Substitutions in a nanobody against a Pyrobaculum cyclophilin-like protein

The target was a cyclophilin TM1367-like domain-containing protein from Pyrobaculum: MEFSLAVVDVTNDMPNVIKLKGDVEATIELPLEKLGVVFSVGDRLKLVLQKEKDQDLNKYKVYAWGIVYYVGNGMTRISIGGLQLDIMKELPLKAGEKIYVGIL

Our starting binder was a nanobody of 124 residues: EVQLLESGGGEVQPGGSLRLSCAASGFTVSEHITSWYRQAPGKQREWVSYILSSGITNYAESVKGRFTISRDNAKNTLYLQMSSLRAEDTAVYYCAKLLIVIDPNGNVHRKEVWGQGTLVTVKP

Predicted complex (target, then binder):
């Protein structure tokens, strides 16, 4: 699954919350200062969800291992080692399922 | 497959100029943080410059005012324009692309995806 999105907000919270709009609405928590990565309003990206790990990670800005912990009420919620990824769509996934998350 | 291919290195006199190129494939240069690093003989690789997807640039203090990072999005190519070259600029120059990996425990790993390098020699 791939979603084409634009950064519409980056908060000063701890961790930072990046708000995304496009094919879906989504938010992702990332500790940007710790990562040494910059996301700015207006940046475009692709959010990639895969059940199997990609063979070549070098194309990604960020690549992560997540667990789906909620699908319902028009949303899908994924935990990345305690960081949250929320997608405002019910994806064909189920709670407890492992998922790889890539940002292109 | 991601590839980064540096070129444009060579031998130059002090005060001279060179332009380095980094032809990229497998990703879009304008959508990533891309950088130049250099490694002098016997030293650790050091950061030289970066350009953000937004176009904002930054430079190491040792090269500020002498080096300019840029890109050509149509050619998917990163550049480093070097001027007022000094002997201490002698190094293998690498372009790089940032990859962040977050493991299942939430630990963050910052990885640079490197090219092969191009040698710049500034004569003493």
């Amino acid at each position: 699954m791939e979603f084409s999105l634009a950064v519409v907000d980056v908060t000063n919270d701890m961790p930072n919350v990046i708000k995304l709009k496009g094919d879906v609405e989504a938010t992702i928590e990332l500790p940007l200062e710790k990562l040494g990565v910059v996301f700015s309003v207006g940046d475009r990206l692709k959010l990639v969800l895969q059940k199997e790990k990609d063979q070549d990670l070098n194309k990604y800005k960020v690549y992560a291992w997540g667990i789906v912990y909620y699908v319902g009420n028009g949303m899908t919620r994924i935990s990345i080692g305690g960081l949250q990824l929320d997608i405002m769509k019910e994806l064909p996934l189920k709670a407890g399922e492992k998922i790889y998350v890539g940002i292109l | 497959e991601v590839q980064l291919l540096e070129s444009g290195g060579g031998e130059v006199q002090p005060g001279g100029s060179l332009r380095l190129s980094c032809a990229a494939s497998g990703f879009t240069v304008s959508e990533h943080i891309t950088s130049w690093y250099r490694q002098a003989p016997g030293k650790q690789r050091e950061w030289v410059s970066y350009i953000l997807s937004s176009g904002i640039t930054n430079y190491a203090e040792s090269v500020k005012g002498r080096f300019t990072i840029s890109r050509d999005n149509a050619k998917n190519t990163l550049y480093l324009q070097m001027s007022s070259l000094r002997a201490e600029d002698t190094a293998v120059y690498y372009c790089a692309k940032l990859l962040i990996v977050i493991d299942p425990n939430g630990n963050v790993h910052r990885k640079e995806v490197w090219g092969q390098g191009t040698l710049v020699t500034v004569k003493p």

Every structure and outcome you will meet here was computed, and none was measured in an experiment. Residues are numbered sequentially along each chain, without an antibody numbering scheme.

The site centred on a target strand, K61 to W65. The binder's third binding loop, CDR3, lay along it, with I100 and I102 making backbone-to-backbone hydrogen bonds, as neighbouring strands do in a sheet. Their side chains met a nonpolar surface formed by target L35, V37, V62, A64 and I80. Nearby, the target loop from L57 to Y60 met binder K97 and L99, along with H32 of CDR1. Each step was compared with the best design up to that point, which I'll call the baseline.

We begin with L99Q and I100W in CDR3. The thing to know about this pair is that it greatly weakened the predicted interaction. L99 had rested against target L57 and Y60, and I100 against target L35, V37 and V62. The variant could not be placed reliably. Glutamine may have been too polar, or tryptophan too large, but their effects could not be separated.

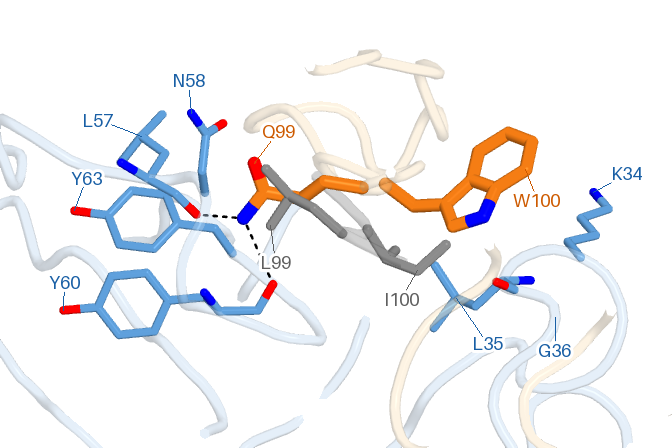
Binder L99Q and I100W near target L35, L57 and Y60, with old side chains in gray, new ones in orange and target residues in blue. Dashes in these pictures mark polar contacts in a single prediction; the discussion ignores those that don't recur across predictions.

The second step combined K97Q and P104K, also in CDR3. Of the two designs, baseline and variant, the better predicted binder was the baseline, by far. K97 had hydrogen-bonded to the backbone of target N58 and Y60, while P104 lay against target W65. No dependable binding geometry emerged afterward. The shorter, neutral glutamine might have missed those bonds, or losing proline might have cost a ring contact and loosened the loop.

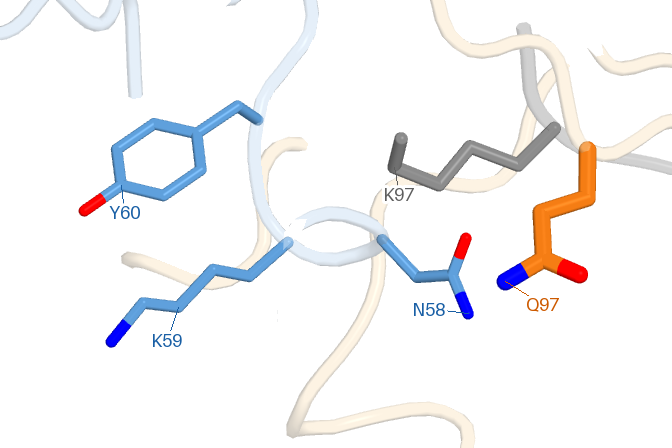
Binder K97Q beside target N58, K59 and Y60.

Next came H32W, in CDR1. Modelled with the target, this variant was seemingly a much weaker binder. Histidine had touched target K61 and hydrogen-bonded to the backbone of target K59. Tryptophan offered a larger, more hydrophobic ring, but the variant's placement was too uncertain to show what it did in this sequence.

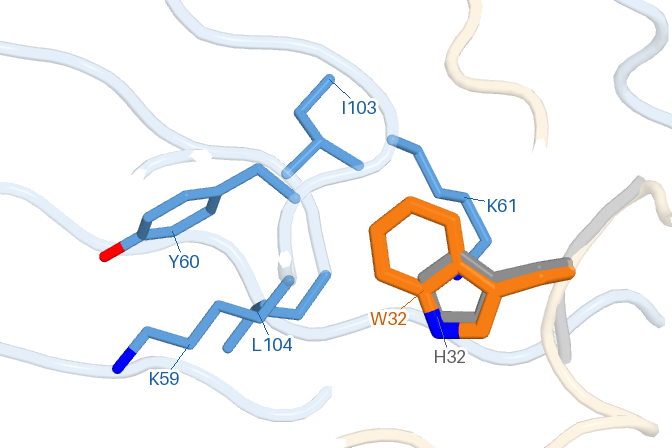
Binder H32W, laid onto the earlier design's pose, near target K59, Y60 and K61.

The CDR3 substitution E112N was classed as enhancing predicted affinity, and it became part of the baseline. Neither glutamate nor asparagine kept a steady contact with the target, so the contacts did not explain the gain. Removing a negative charge may have altered the loop's shape or its electrostatics. The steps that followed all carried N112.

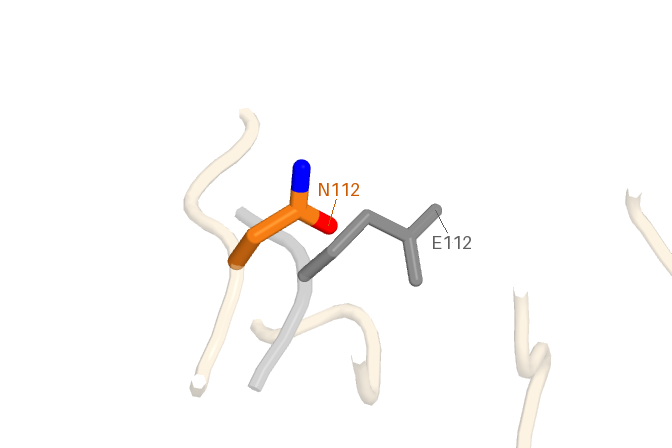
Binder E112N, with no target residue close enough to be drawn.

With I100T and G106N together in CDR3, affinity was expected to fall sharply. T100 kept the backbone pairing with target K61 and Y63 and added a hydrogen bond to the backbone of target L35, but lost isoleucine's contact with target V62. N106 bonded to the backbone of target G81, which glycine had only grazed. Meanwhile, binder I102 lost its backbone bond to target W65, and binder R110 lost one to target L35. The new polar contacts apparently did not repay these losses, though neither substitution could be blamed alone.

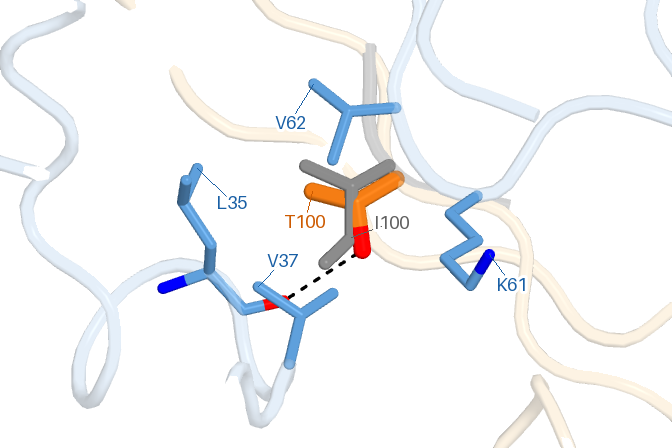
Binder I100T among target L35, V37, K61 and V62.

The bottom line on E31Y, in CDR1, was that predicted binding stayed about the same. Glutamate had only brushed target K61. Y31 hydrogen-bonded to that lysine through its backbone, which did not require an aromatic ring, so the side chain may have mattered little. The baseline kept E31.

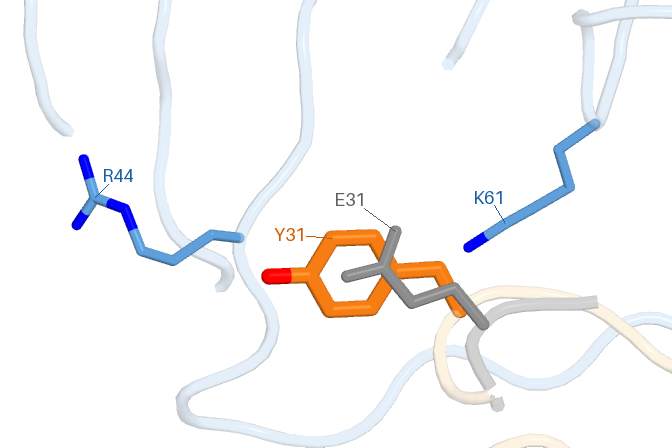
Binder E31Y near target R44 and K61.

Back in CDR3, the point about L99T is that it weakened the modelled interaction. Threonine still touched target Y60 and gained hydrogen bonds to the backbone of target N58 and Y60, but gave up leucine's contact with target L57. Even a new salt bridge from binder E31 to target K61 did not compensate. I would infer that leucine's longer nonpolar reach was worth more than these additions.

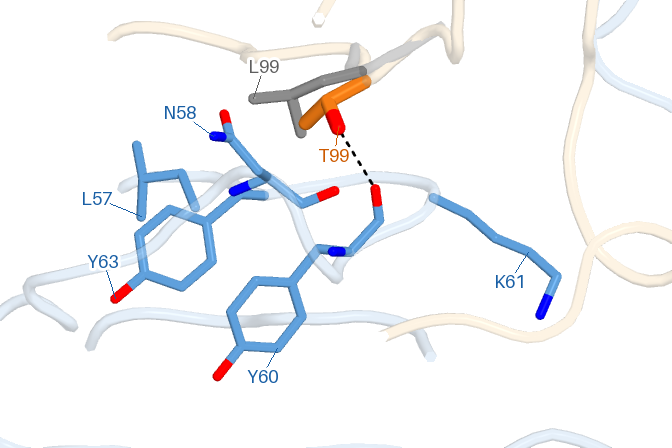
Binder L99T beside target L57, N58 and Y60.

The next step paired G26E with H32Q in CDR1. Between this variant and the baseline, the prediction favored the baseline. Position 26 skimmed target K59 before and after, and glutamine leaned on target K61 as histidine had. Elsewhere, binder K97 lost its packing against target K59, while binder R110 gained some against target L35. These small shifts did not single out either substitution.

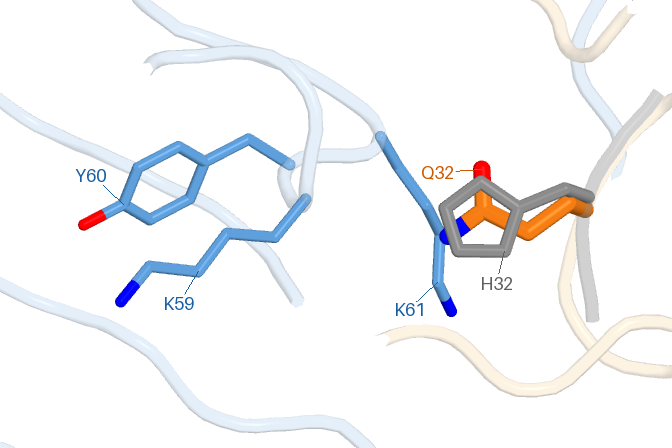
Binder H32Q beside target K59, Y60 and K61.

The CDR3 variant I102D, modelled in complex, appeared to bind far more weakly. Isoleucine had nestled against target V62, A64 and I80 while its backbone paired with target Y63 and W65. With aspartate, no trustworthy arrangement was found. Burying a charge means stripping away its water, and this nonpolar patch probably offered nothing in return.

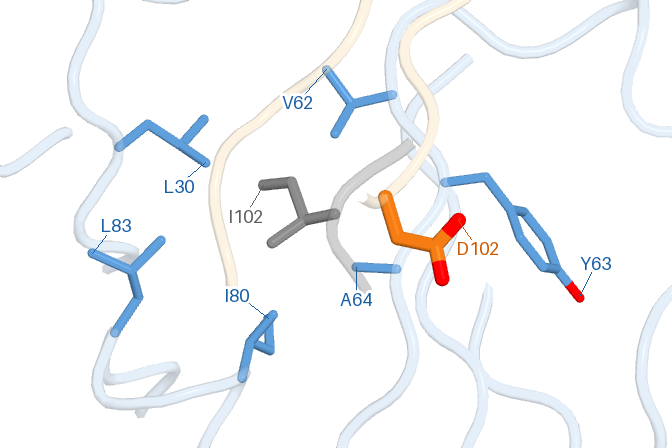
Binder I102D, laid onto the earlier design's pose, among target V62, A64, I80 and L83.

R110M, further along CDR3, fell into the class predicted to reduce affinity. Arginine had hydrogen-bonded to the backbone of target L35, whereas methionine simply lay against that residue. A methionine side chain cannot donate such a bond, which suggested that the polar contact was the more useful one here.

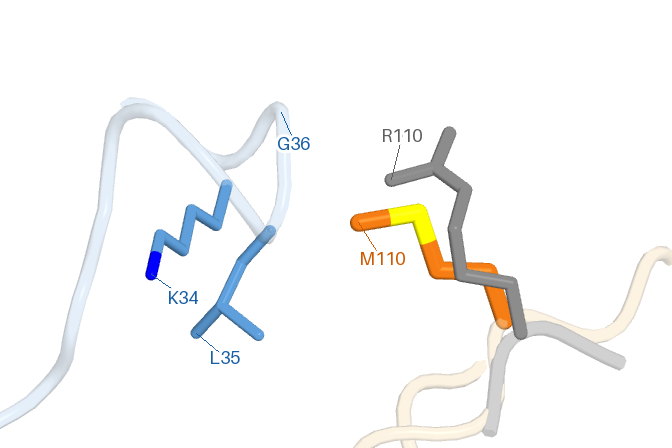
Binder R110M near target K34, L35 and G36.

With H32Y in CDR1, the forecast was for affinity to decrease. Tyrosine preserved the contact with target K61 and added a hydrogen bond to the backbone of target K59, while binder K97 stopped packing against K59. The contacts gave no clear reason for the decline, but they did show that an extra hydrogen bond need not improve a design.

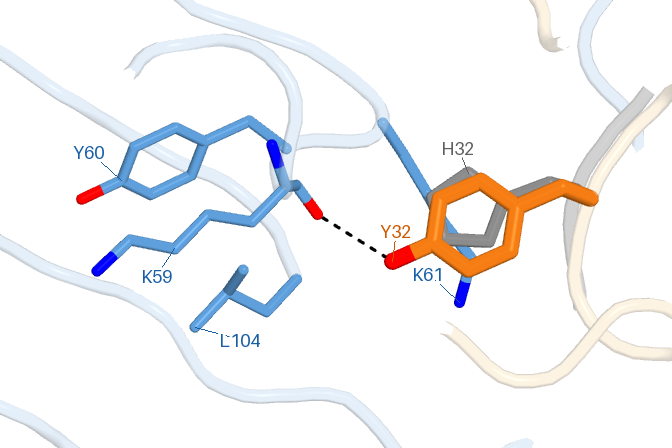
Binder H32Y near target K59, Y60 and K61.

The verdict on G26S, also in CDR1, was poorer predicted binding. Serine, like glycine, hardly reached target K59, and binder K97 again lost its contact there. Glycine can adopt backbone shapes that other residues find costly. That could account for both this result and the variant containing G26E, although the contacts did not establish it.

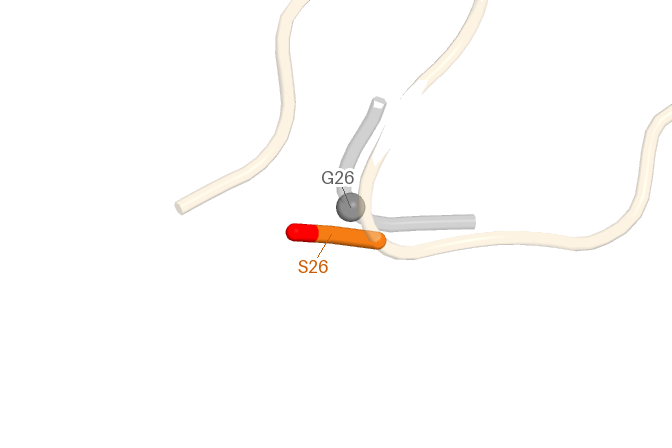
Binder G26S, with no target residue near enough to be shown.

What to know about N105D, in CDR3, is that it left the predicted interaction essentially alone. Asparagine and aspartate are similar in size, and each made only glancing contact with target G81. The added charge was presumably tolerated at the edge of the site. N105 stayed in the baseline.

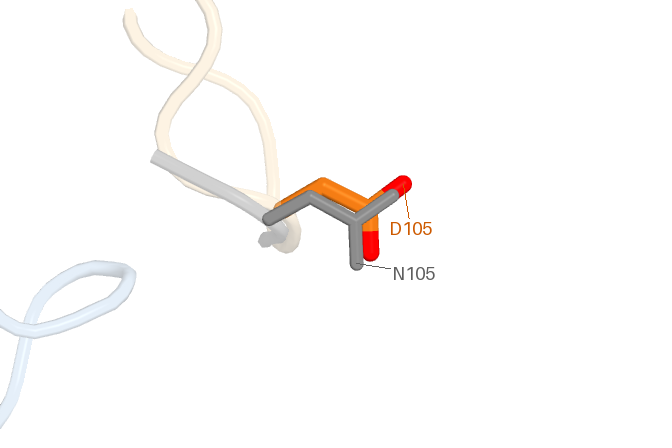
Binder N105D, with no target residue within drawing distance.

Then came I102L, in CDR3. Of baseline and variant, the better computed binder was the baseline. Leucine retained the contacts with target V62 and A64 and the backbone pairing with target Y63, but lost target I80 and the backbone bond to target W65. The two side chains differ only in where they branch, so shape seemed to matter here as well as hydrophobicity.

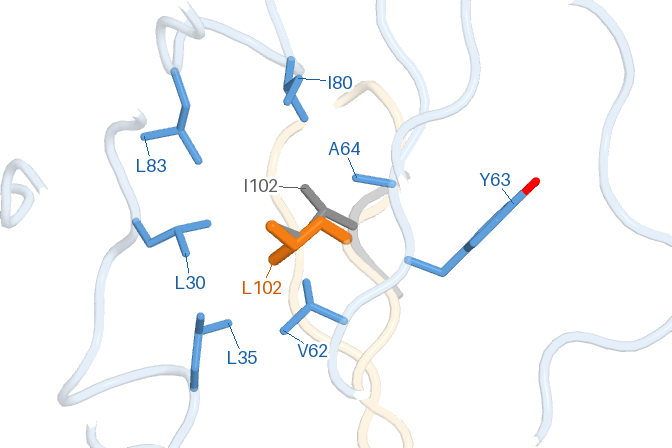
Binder I102L among target V62, Y63, A64 and I80.

A variant carrying L99I and I100R in CDR3 looked, as modelled, like a far weaker binder. L99 had contacted target L57 and Y60, and I100 target L35 and V62, but the new residues could not be positioned with confidence. A long, charged arginine seemed ill suited to that nonpolar surface, though altered branching at 99 may also have contributed.

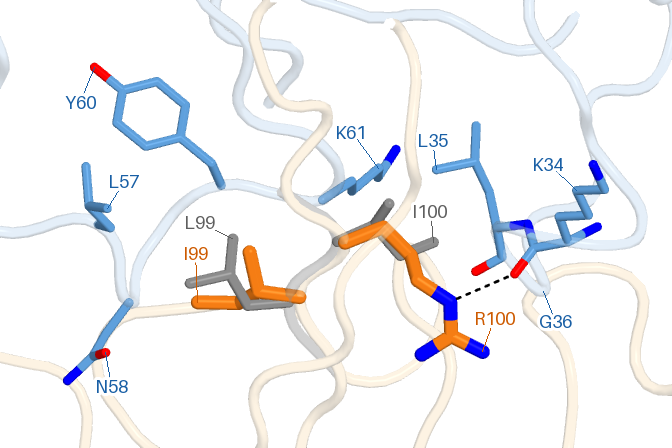
Binder L99I and I100R near target L35, L57, Y60 and K61.

H32W was then tried on the baseline containing N112. It was classed as enhancing predicted affinity and was carried forward. Where histidine had touched only target K61, tryptophan also reached target V37 and F39, plausibly because its broad ring could span the lysine's hydrocarbon stem and these nonpolar neighbours. Binder V101 gained a contact with target W65. Binder K97 lost its packing against target K59, so that loss alone was a poor explanation for the earlier declines.

Recall that this same substitution had fared much worse in the starting design. The two backgrounds differed only by E112N, and the contacts did not reveal why the outcome reversed. A substitution's predicted effect in one sequence need not hold in another.

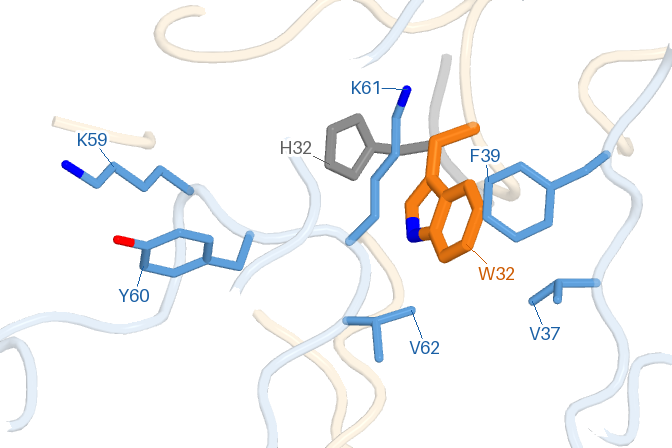
Binder H32W beside target V37, F39 and K61.

With S30G in CDR1 and V108F in CDR3, affinity was expected to increase, and both joined the baseline. Position 30 had no lasting target contact in either form. Valine at 108 had touched only target L35, while phenylalanine extended to target P31 and L83 as well. Covering more nonpolar surface was a plausible benefit, but the substitutions were never separated, and glycine may have helped through the shape of CDR1.

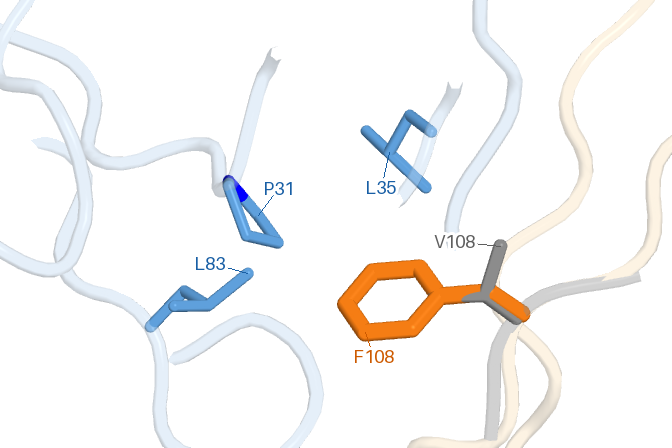
Binder V108F beside target P31, L35 and L83.

That brings us to the best design of the series, which carried S30G, H32W, V108F and E112N: EVQLLESGGGEVQPGGSLRLSCAASGFTVGEWITSWYRQAPGKQREWVSYILSSGITNYAESVKGRFTISRDNAKNTLYLQMSSLRAEDTAVYYCAKLLIVIDPNGNFHRKNVWGQGTLVTVKP

It ranked far above the starting design, and its interface was predicted with confidence.

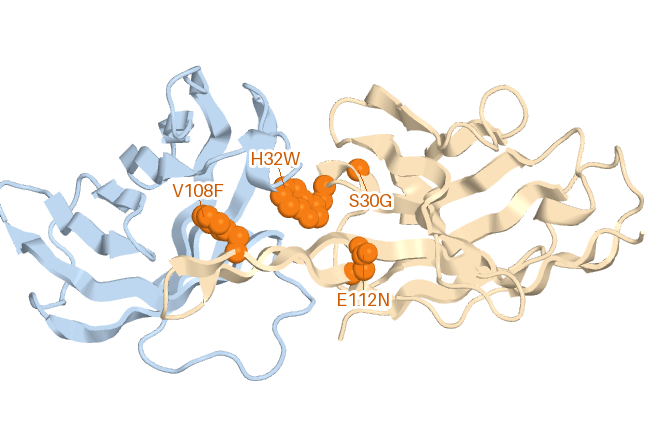
The whole final complex, with the target in pale blue, the binder in pale orange and side chains that differ from the start as orange spheres.

So what did this target want from a binder? The predictions favored a CDR3 whose backbone paired with target K61, Y63 and W65, supported by well-fitted aliphatic side chains. The clearest evidence was for leucine at binder position 99, against target L57 and Y60, and isoleucine at 102, against target A64 and I80. Binder I100, K97 and P104 also looked worth keeping, although each was changed only alongside another residue.

Around that core, the predictions favored arginine at binder position 110 to bond with the target backbone, glycine at 26, and asparagine over glutamate at 112. With N112 present, they favored tryptophan at 32, reaching target V37 and F39, and then phenylalanine at 108 in company with glycine at 30. Binder positions 31 and 105 tolerated the changes tried. The things to avoid, on this computed evidence, were polar or charged side chains at 99, 100 and 102, changes of size or branching in that core, and trading its nonpolar contacts for extra hydrogen bonds.